Antibody recognition of MJ0789

The target was the uncharacterized protein MJ0789 from Methanocaldococcus jannaschii.

Target sequence (residues cited without a prefix): MKVKIDYDYENDNLLVYKEGAKSKKTLDLDDILIDFDENGDVVGIEILNASKLFNVDKYDLLKNLIKFEAVGKITKDLITLNIKLYLLRRKKEIIKESVVKGLNTIGLKEGEVVIG

Starting antibody Fv (heavy chain H: and light chain L:, each numbered sequentially): VH: EVQLVQSGAEVKKPGSSVKVSCKASGGTFRNYAYSWVRQAPGQGLEWMGGISPVFGTINYAQKFQGRVTITADESTSTAYMELSSLRSEDTAVYYCARSLLLLLSDSKDYGSWGQGTLVTVSS VL: NFMLTQPHSVSESPGKTVTISCTRSSGSIGNSYVYWYQQRPGSAPTTVIYRDSNRQSGVPDRFSGSIDSSSNSASLTISGLKTEDEADYYCQSTKSSVTYWVFGGGTKLTVL

This is the structural model for those sequences.
């Protein structure tokens, strides 16, 4: 299955997902939704208000986004994600980071997450 | 299919050190955590420590704290374990093993083991 | 810290079903994923079950893994037992991170 990156300019939503995969559980971290399959793997991440979260122009997300990376840790109580957006402006690579933390409200098992 | 290939058997004297390598193939190196596990003759599996290259996290079993060093080299997709101050009771087969992190990508290898490295400590 | 306790040995006849338990001493078995490994004499271990109940590629569907919260244990069940299933079986879980492993003591399965 292929990983896709879609930016919805109108709604300012950045979606990174595995095409054709089925979600079993969704973790809601306010502006970030993460979907997991029955094997515990990540199948999608949706970032709401993405231009605001990363302090970037919506046009940059639409036209200049070349790479998405996220790494995170799940503990019994806490989930932490470090998210990197790679933008290409005038042939220069620019990296925008955000760290997102939230509660493990749906009882996800402890583990380490890699997206992108 | 063999995903982890370890360095060859070694014979060591008491008080010396040994460094065992574990070359990974198949899958992306950063997508796995790597553990080192040993097995003395006739004994069960004994966890020594583990590393996550992408997070830089390293944990050691208390028994080996101060004697074991675990490292990873992403450029060569190789994990290493070094055990110092060797004693005869360190004679064992040393295994590397890997566990797949929670991914947004396809993988068929959720966990695999190296072939093992016999380390014999004798005078 | 916690321990994982397995029976030292189990035995059963070909064609029958055997269950190997793996009991966690403190904290919930459900906090972390459980893995099951098979080790035949003279060979490296191989993964049978990953993340509680998923079979590794190439493992027959007669192998299954399960979690029982009430007994705070994991189980490996082998149905339709074959002589080739004779091996040592280890459960393994993690503490806080996939980089910190805890093994059960291992179970010798004899197929009579």
């Amino acid at each position: 299955m292929k990983v896709k990156i879609d930016y919805d300019y109108e709604n300012d939503n950045l979606l990174v997902y595995k095409e054709g995969a089925k979600s079993k559980k969704t973790l809601d971290l306010d502006d970030i939704l993460i979907d997991f399959d029955e094997n515990g793997d990540v199948v999608g991440i949706e970032i709401l208000n993405a231009s605001k979260l990363f302090n970037v122009d919506k046009y940059d997300l639409l036209k200049n986004l070349i790479k998405f990376e996220a790494v995170g840790k799940i503990t019994k109580d806490l989930i932490t994600l470090n998210i990197k957006l790679y933008l290409l402006r005038r042939k220069k690579e620019i990296i925008k980071e955000s760290v997102v933390k939230g509660l493990n409200t749906i009882g996800l098992k402890e583990g380490e997450v890699v997206i992108g | 299919e063999v995903q982890l290939v370890q360095s060859g058997a070694e014979v060591k004297k008491p008080g010396s050190s040994v460094k065992v390598s574990c070359k990974a193939s198949g899958g992306t190196f950063r997508n796995y955590a790597y553990s080192w596990v040993r097995q003395a003759p006739g004994q069960g599996l004994e966890w020594m420590g583990g590393i996550s290259p992408v997070f830089g996290t390293i944990n050691y079993a208390q028994k080996f704290q101060g004697r074991v060093t675990i490292t990873a080299d992403e450029s060569t997709s190789t994990a290493y374990m070094e055990l110092s101050s060797l004693r005869s009771e360190d004679t064992a087969v040393y295994y590397c093993a890997r566990s797949l992190l929670l991914l947004l990508s396809d993988s068929k290898d959720y966990g695999s083991w190296g072939q093992g490295t016999l380390v014999t400590v004798s005078s | 810290n916690f321990m994982l306790t397995q029976p030292h040995s189990v035995s059963e006849s070909p064609g029958k079903t055997v269950t190997i338990s793996c009991t966690r001493s403190s904290g919930s078995i459900g906090n972390s994923y459980v893995y099951w490994y098979q080790q035949r004499p003279g060979s490296a271990p191989t993964t049978v079950i990953y993340r509680d109940s998923n079979r590794q590629s190439g493992v027959p569907d007669r192998f299954s893994g399960s979690i029982d919260s009430s007994s705070n244990s994991a189980s490996l069940t082998i149905s339709g037992l074959k002589t080739e299933d004779e091996a040592d079986y280890y459960c393994q879980s993690t503490k806080s991170s996939v980089t910190y492993w805890v093994f059960g003591g291992g179970t010798k399965l004899t197929v009579l």

All structures and outcomes described here came from computation rather than measurement.

1. H:L104M replaced a CDR-H3 leucine that lay among Val3, Val16, Tyr17, Lys18, Val42, Val43 and Ile115, its backbone hydrogen-bonded to that of Val114. The prediction: a better binder than the starting design. Methionine kept most of these neighbours and reached Gly44, while giving up Lys18 and the Val114 bond. Its flexible, unbranched side chain probably fitted this largely hydrophobic pocket more closely. The mutant became the reference.

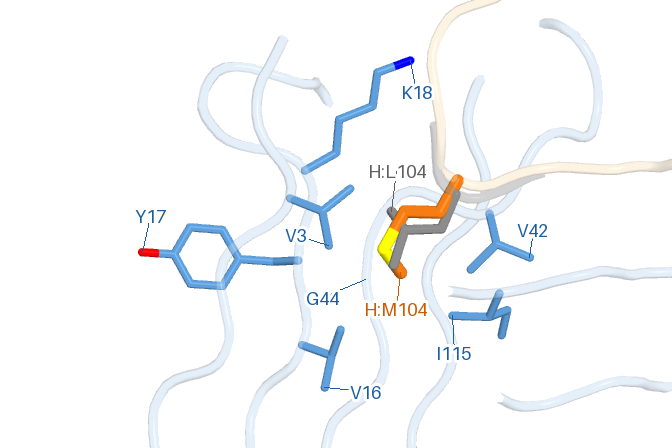
H:L104M near Val3, Val16, Val42 and Gly44, with the old side chain gray, the new one orange and target residues blue. Throughout, dashed lines are the polar contacts of just the one model drawn; only those that persist from model to model count as bonds in the text.

2. H:D106F + L:N31H changed an aspartate that contacted Met1 and formed a salt bridge with Lys18, and an asparagine whose backbone paired with Glu110. Predicted binding was probably weaker than for the reference. H:Phe106 only grazed Lys18, while L:His31 kept the backbone bond and met Lys76. The added contact may not have repaid the lost charge pair.

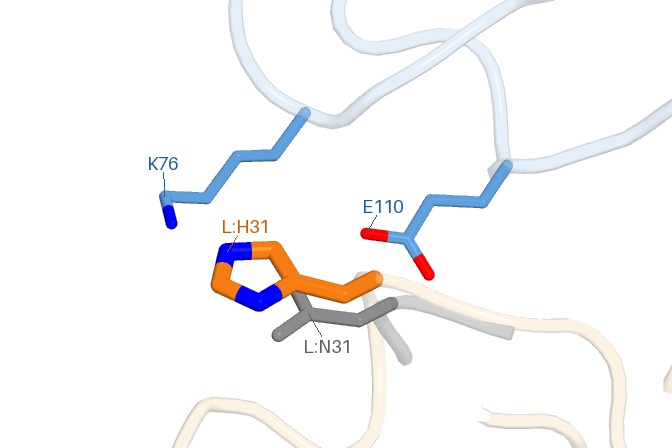
L:N31H beside Lys76 and Glu110.

3. H:L102I + H:M104H altered the pocket methionine and a leucine that lay against Glu112 and Val113, with backbone bonds to Glu112 and Val114. The pair was expected to weaken the complex greatly. H:Ile102 merely rested on Val114, and H:His104 lost Val3, Val16 and Tyr17 while gaining Gly116. A polar ring likely suited the pocket poorly, although the two effects were not separated.

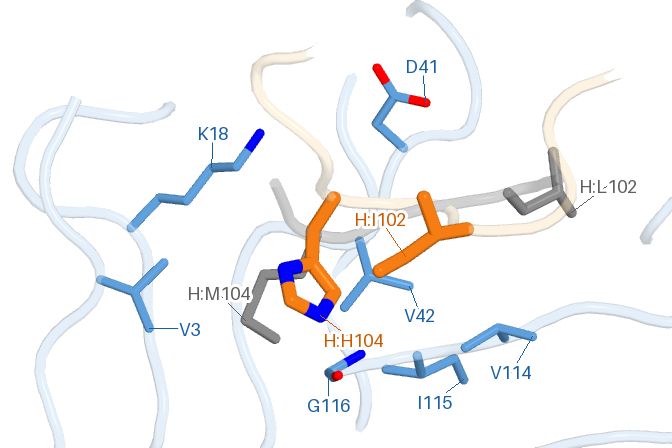
H:L102I + H:M104H with Val3, Lys18, Val42, Val114 and Gly116.

4. L:S96G + L:V98Y changed CDR-L3, where the serine backbone bonded to Glu110 and the valine met Glu112 through packing and a backbone bond. The computed result: a better binder. Both bonds survived, L:Tyr98 extended the packing to Gly111, and L:Asn54 gained a hydrogen bond to Asn39. A broader side chain, a more pliable loop or both could have been responsible. This mutant became the reference.

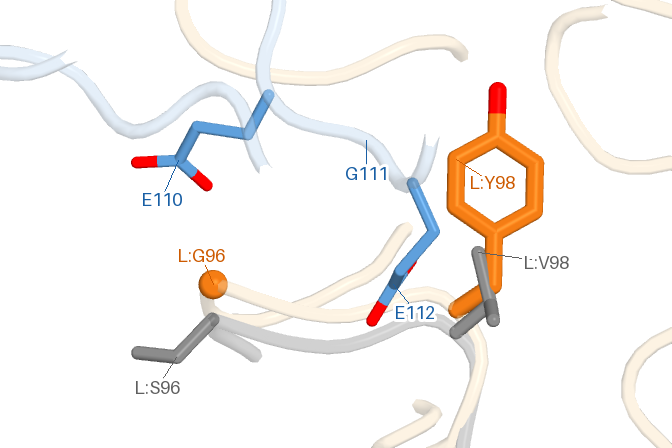
L:S96G + L:V98Y alongside Glu110, Gly111 and Glu112.

5. H:L101N + H:D106W replaced a leucine lying on Glu112 and Val114 and the aspartate that engaged Met1 and Lys18. Modelled binding fell far below that of the reference. No reliable bound arrangement emerged, so contacts could not explain the result. Losing both a hydrophobic surface and a salt bridge was a plausible cause.

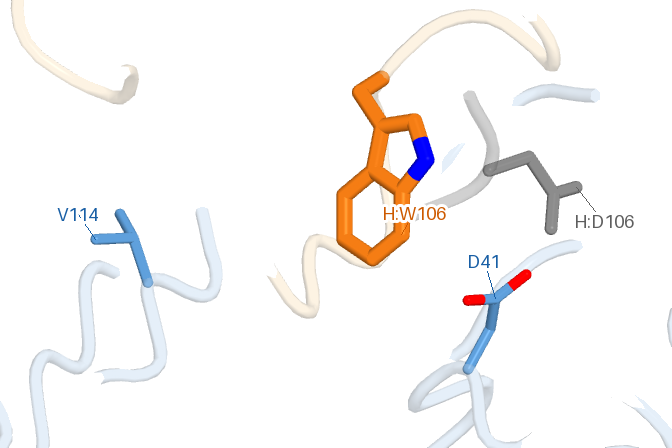
H:D106W with Asp41 and Val114, the previous binder superimposed on the new pose.

6. H:S105L + H:Y110F altered two lightly engaged residues, a serine brushing Lys18 and a tyrosine skirting Asn39 and Asp41. The replacements were expected to weaken the complex severely. The H:Leu105 backbone bonded to Lys18, but H:Leu102 lost Glu112 and H:Leu103 lost its bond to Asp41. Contacts gained elsewhere with Glu69, Val71 and Lys73 suggested that the heavy chain had shifted.

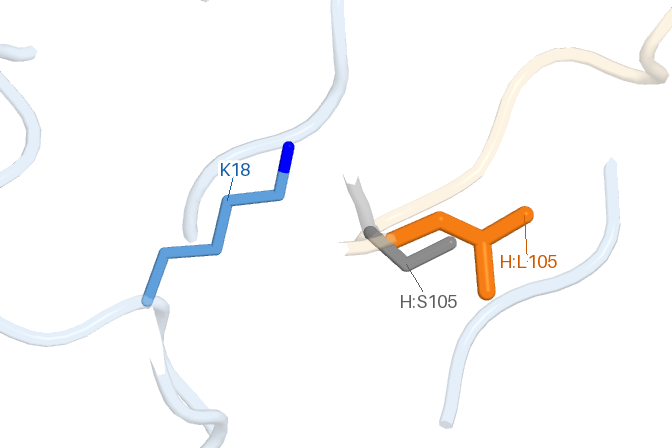
H:S105L next to Lys18.

7. H:Y110N + L:D52Y changed the same tyrosine and a CDR-L2 aspartate that formed a salt bridge with Lys109. The prediction: a much worse binder. H:Asn110 made no lasting contact, L:Tyr52 leaned against Lys109, and H:Leu102 again lost Glu112. Aromatic packing may have been a poor substitute for the charge pair, though shortening the residue at H:110 could also have mattered.

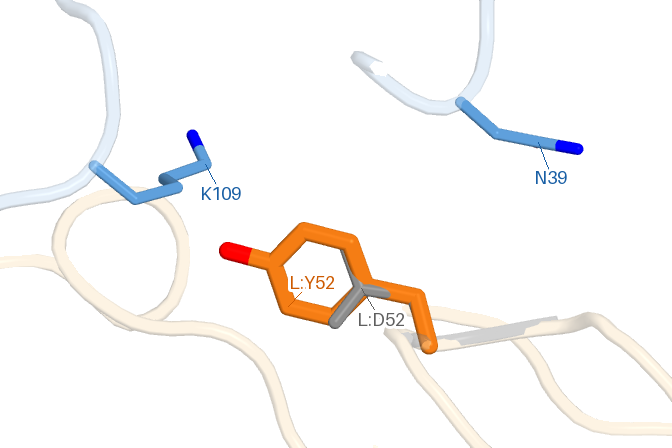
L:D52Y with Asn39 and Lys109, the previous binder overlaid on the new pose.

8. H:R30N + H:L103K replaced an arginine that grazed Val71, Val114 and Gly116, and a leucine that touched Val114 and bonded through its backbone to Asp41 and Val42. Computed binding was far weaker than for the reference. H:Asn30 had no stable partner, and H:Lys103 kept only the Val114 packing. Lysine formed no salt bridge with Asp41, so an unpaired charge beside nonpolar residues may have contributed.

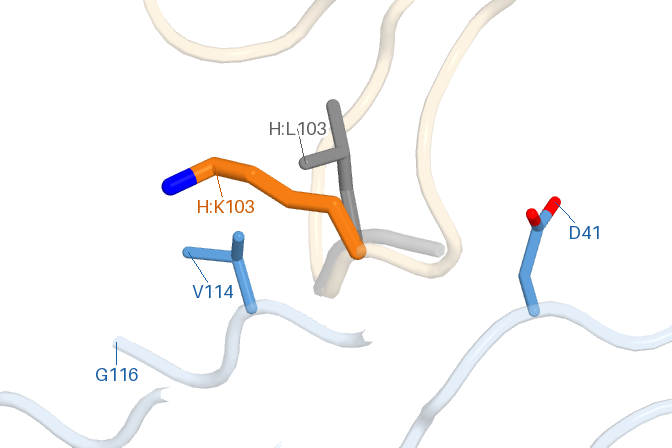
H:L103K with Asp41, Val114 and Gly116.

9. H:D106M + H:Y110H exchanged the aspartate paired with Lys18 and the tyrosine near Asn39 and Asp41. A large weakening of the complex was predicted. H:Met106 lay against Met1 and Lys18 without polar bonds, H:His110 scarcely reached Asp41, and H:Leu103 lost its bonds to Asp41 and Val42. The original residues may therefore have helped position the loop.

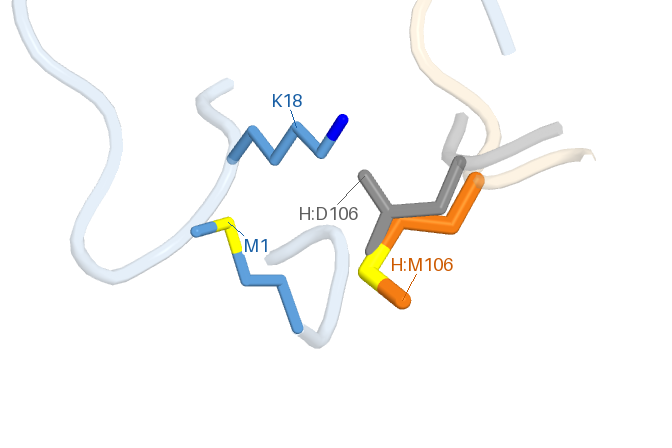
H:D106M beside Met1 and Lys18.

10. L:S97G + L:Y98L replaced a serine hydrogen-bonded to Glu112 and the tyrosine covering Gly111 and Glu112. The modelled outcome: essentially no change in binding. The serine's bond and the ring's packing disappeared, but L:Leu98 kept the backbone bond to Glu112 and L:Gly96 gained one to Lys73. The old side chains were apparently dispensable or their loss was offset. The reference was retained.

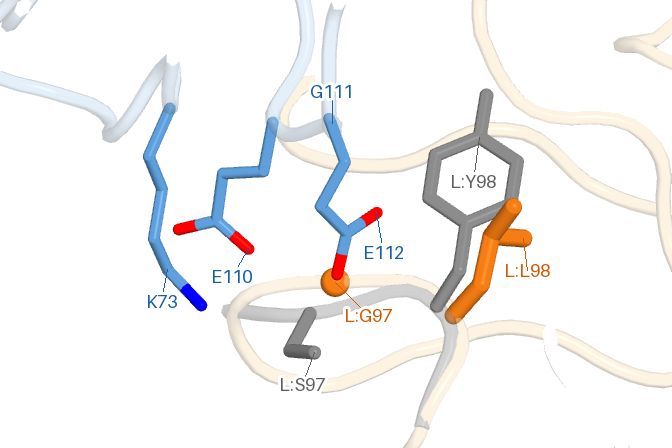
L:S97G + L:Y98L with Lys73, Glu110, Gly111 and Glu112.

11. H:L103Y enlarged the leucine that contacted Asp41, Val42 and Val114. Predicted binding was about level with the reference, which stayed in place. Tyrosine lay against Asp41, Val42 and Val113 and paired its backbone with Val114, while H:Leu102 lost Glu112. The position seemed to accommodate a large, uncharged side chain by trading contacts.

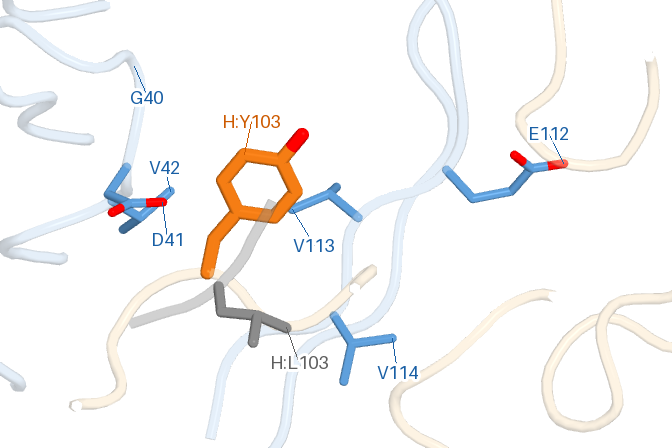
H:L103Y among Asp41, Val42, Val113 and Val114.

12. H:M104L restored leucine where methionine had contacted the valine-rich pocket, including Val16 and Gly44. The reversal was expected to weaken the complex. Leucine recovered the Val114 backbone bond but lost Val16 and Gly44, and H:Asp106 lost its salt bridge. Together with mutant 1, this suggested that pocket fit mattered more than that particular bond.

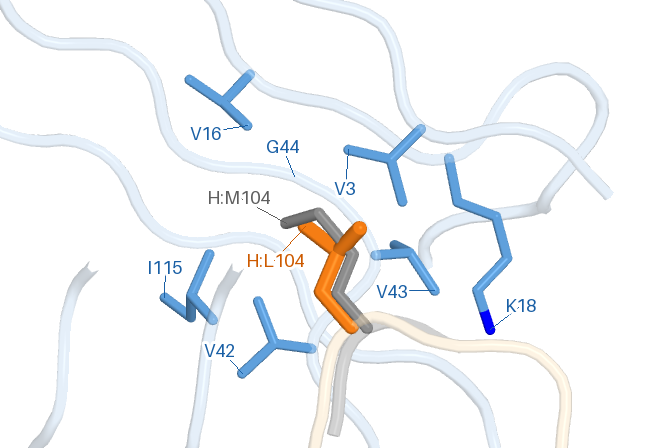
H:M104L with Val3, Val16, Val42, Gly44 and Ile115.

13. L:S97Y put an aromatic ring in place of the serine bonded to Glu112. The prediction: a far worse binder. Tyrosine contacted Lys73, Thr75 and Glu112, yet L:Tyr98 lost its backbone bond to Glu112 and H:Met104 lost Gly44. Since glycine had been tolerated here in mutant 10, disruptive bulk was a likelier cause than the missing serine bond.

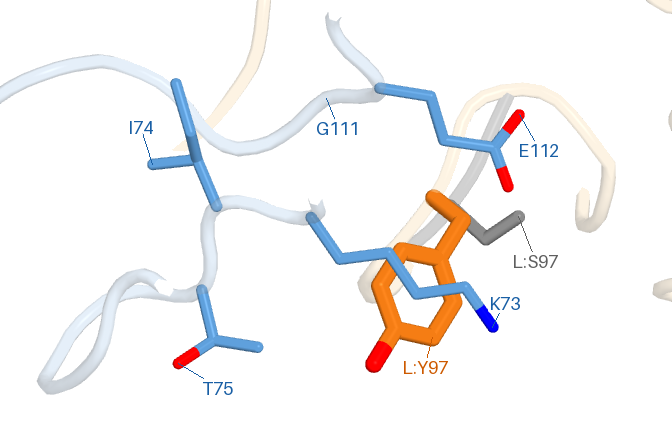
L:S97Y near Lys73, Thr75 and Glu112.

14. H:L102N + H:M104R replaced the pocket methionine and the leucine that touched Gly40 and ran along Gly111 to Val114. Modelled binding was much weaker than for the reference. The antibody could not be placed with confidence, leaving its contacts unknown. The cost of burying arginine's charge among valines was one possible explanation, and asparagine may have added to the penalty.

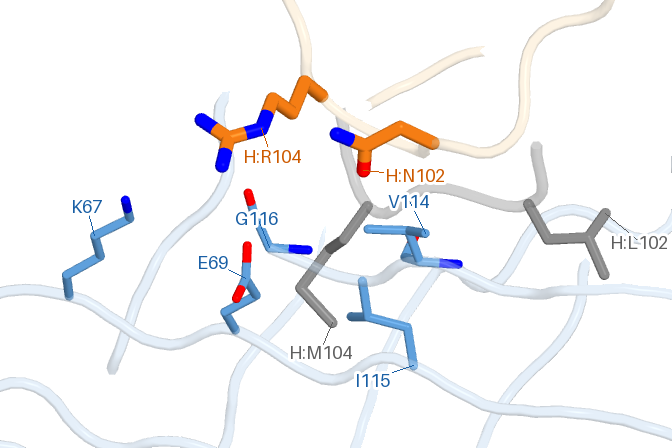
H:L102N + H:M104R with Lys67, Glu69 and Val114 to Gly116, the previous binder superimposed on the new pose.

15. H:S105D + L:Y33F changed the serine brushing Lys18 and a tyrosine resting on Lys109. The pair was expected to leave the complex about as stable, and was not carried forward. H:Asp105 formed no salt bridge with Lys18, while L:Phe33 preserved the Lys109 contact. That contact apparently depended on the ring rather than its hydroxyl.

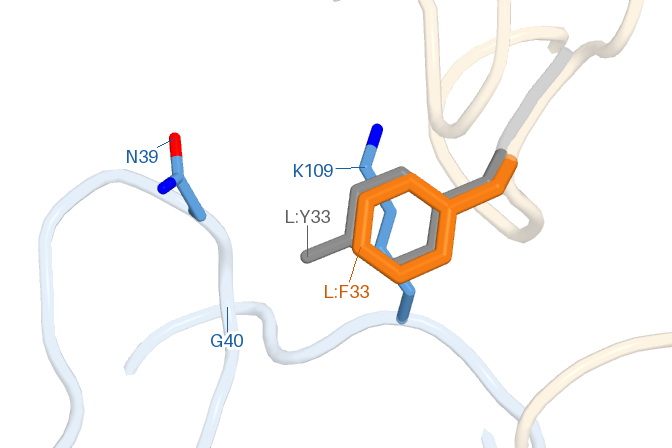
L:Y33F with Asn39, Gly40 and Lys109.

16. H:M104L + L:Y98V reverted both the pocket methionine and the tyrosine over Gly111 and Glu112. The computed result: little change in binding, so the reference stood. Contacts with Gly44 and Gly111 were lost, but leucine retained Val16, and the backbones of H:Leu101 and H:Leu104 paired with Val114 and Ile115, respectively. This realignment may have offset the penalty seen in mutant 12, suggesting that methionine's advantage depended on context.

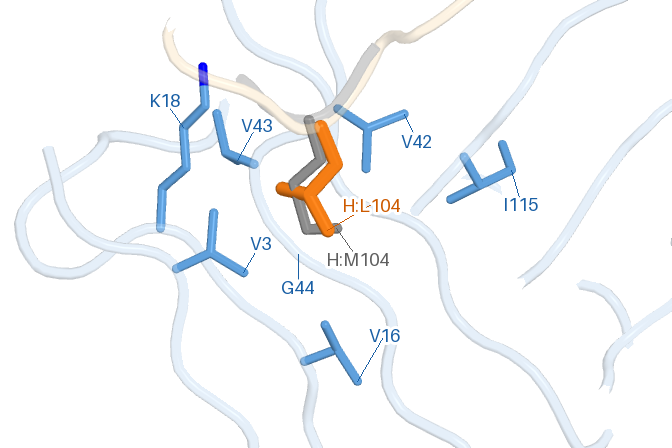
H:M104L among Val3, Val16, Lys18, Val42 and Ile115.

17. H:L102A + L:S97G trimmed the leucine running along Gly111 to Val114 and the serine bonded to Glu112. Predicted binding was stronger than for the reference. H:Ala102 touched only Val114, and L:Gly97 grazed Glu110 and Gly111. In CDR-H2, however, H:Val54 gained Val114, H:Phe55 gained Val113 and H:Thr57 bonded to Glu112. Reduced bulk may have let that loop settle closer, although alanine was never tested alone. This mutant became the reference.

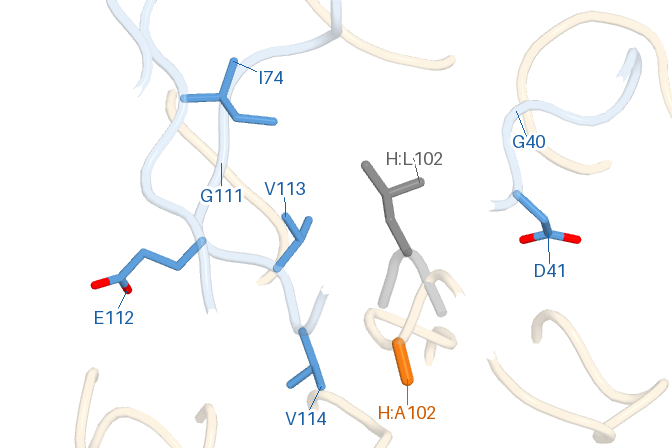
H:L102A with Gly40 and Gly111 to Val114.

18. L:G30D added an acidic side chain to a CDR-L1 glycine whose backbone bonded to Lys109. It was expected to leave the strength of the complex roughly unchanged. The backbone bond persisted without a new salt bridge, so the nearby charge seemingly added little. The replacement was not kept.

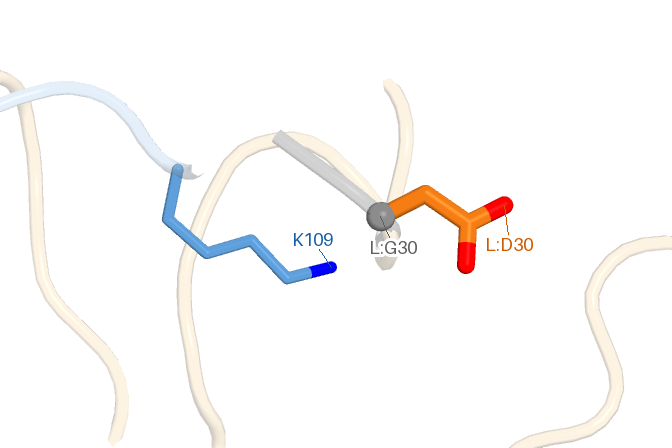
L:G30D beside Lys109.

The best design was mutant 17, which carried H:L102A + H:L104M + L:S96G + L:S97G + L:V98Y. It was predicted to bind far better than the starting antibody, with a confidently modelled interface.

Final sequence: VH: EVQLVQSGAEVKKPGSSVKVSCKASGGTFRNYAYSWVRQAPGQGLEWMGGISPVFGTINYAQKFQGRVTITADESTSTAYMELSSLRSEDTAVYYCARSLLALMSDSKDYGSWGQGTLVTVSS VL: NFMLTQPHSVSESPGKTVTISCTRSSGSIGNSYVYWYQQRPGSAPTTVIYRDSNRQSGVPDRFSGSIDSSSNSASLTISGLKTEDEADYYCQSTKGGYTYWVFGGGTKLTVL

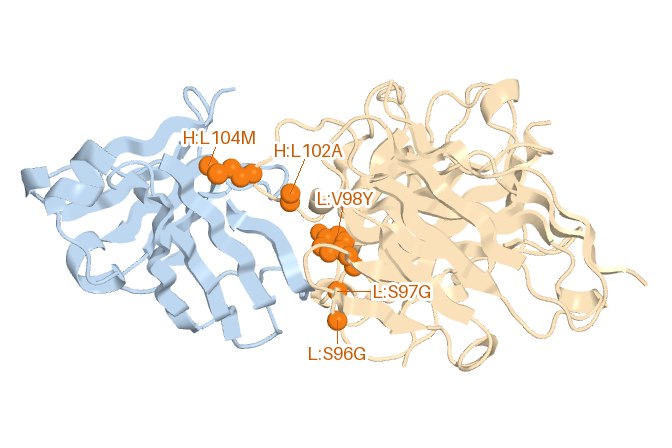
The whole final complex, with the target pale blue, the binder pale orange and side chains differing from the start as orange spheres.

The predictions favored a binder centred on a nonpolar stretch of CDR-H3. Methionine was preferred at H:104, in the pocket lined by Val3, Val16, Tyr17, Val42 and Val43, although leucine matched it in one combination. In the final model, H:Leu101 paired its backbone with Val114, and H:Leu103 with Val42 and Val114; tyrosine had also been tolerated at H:103. H:Val54 and H:Phe55 added hydrophobic packing, and H:Thr57 a hydrogen bond to Glu112. Small residues at H:102 and L:97 were favored as a pair, as were glycine at L:96 and tyrosine at L:98, though that tyrosine was replaceable in combinations.

Around this core, the favored design retained complementary charges, L:Arg51 against Asp41 and L:Asp52 against Lys109. An aromatic ring at L:33 also met Lys109, CDR-L1 backbone groups bonded to Lys109 and Glu110, and H:Tyr110 bonded to Asp41. The predictions supported keeping both H:Tyr110 and H:Asp106, with the caveats that neither was replaced alone and that the aspartate was not among the final contacts.

The predictions disfavored tyrosine's bulk at L:97, and combinations that put polar or charged side chains into H:101 to H:104 or traded a salt bridge for packing. Extra contact by a replacement did not in itself signal stronger predicted binding.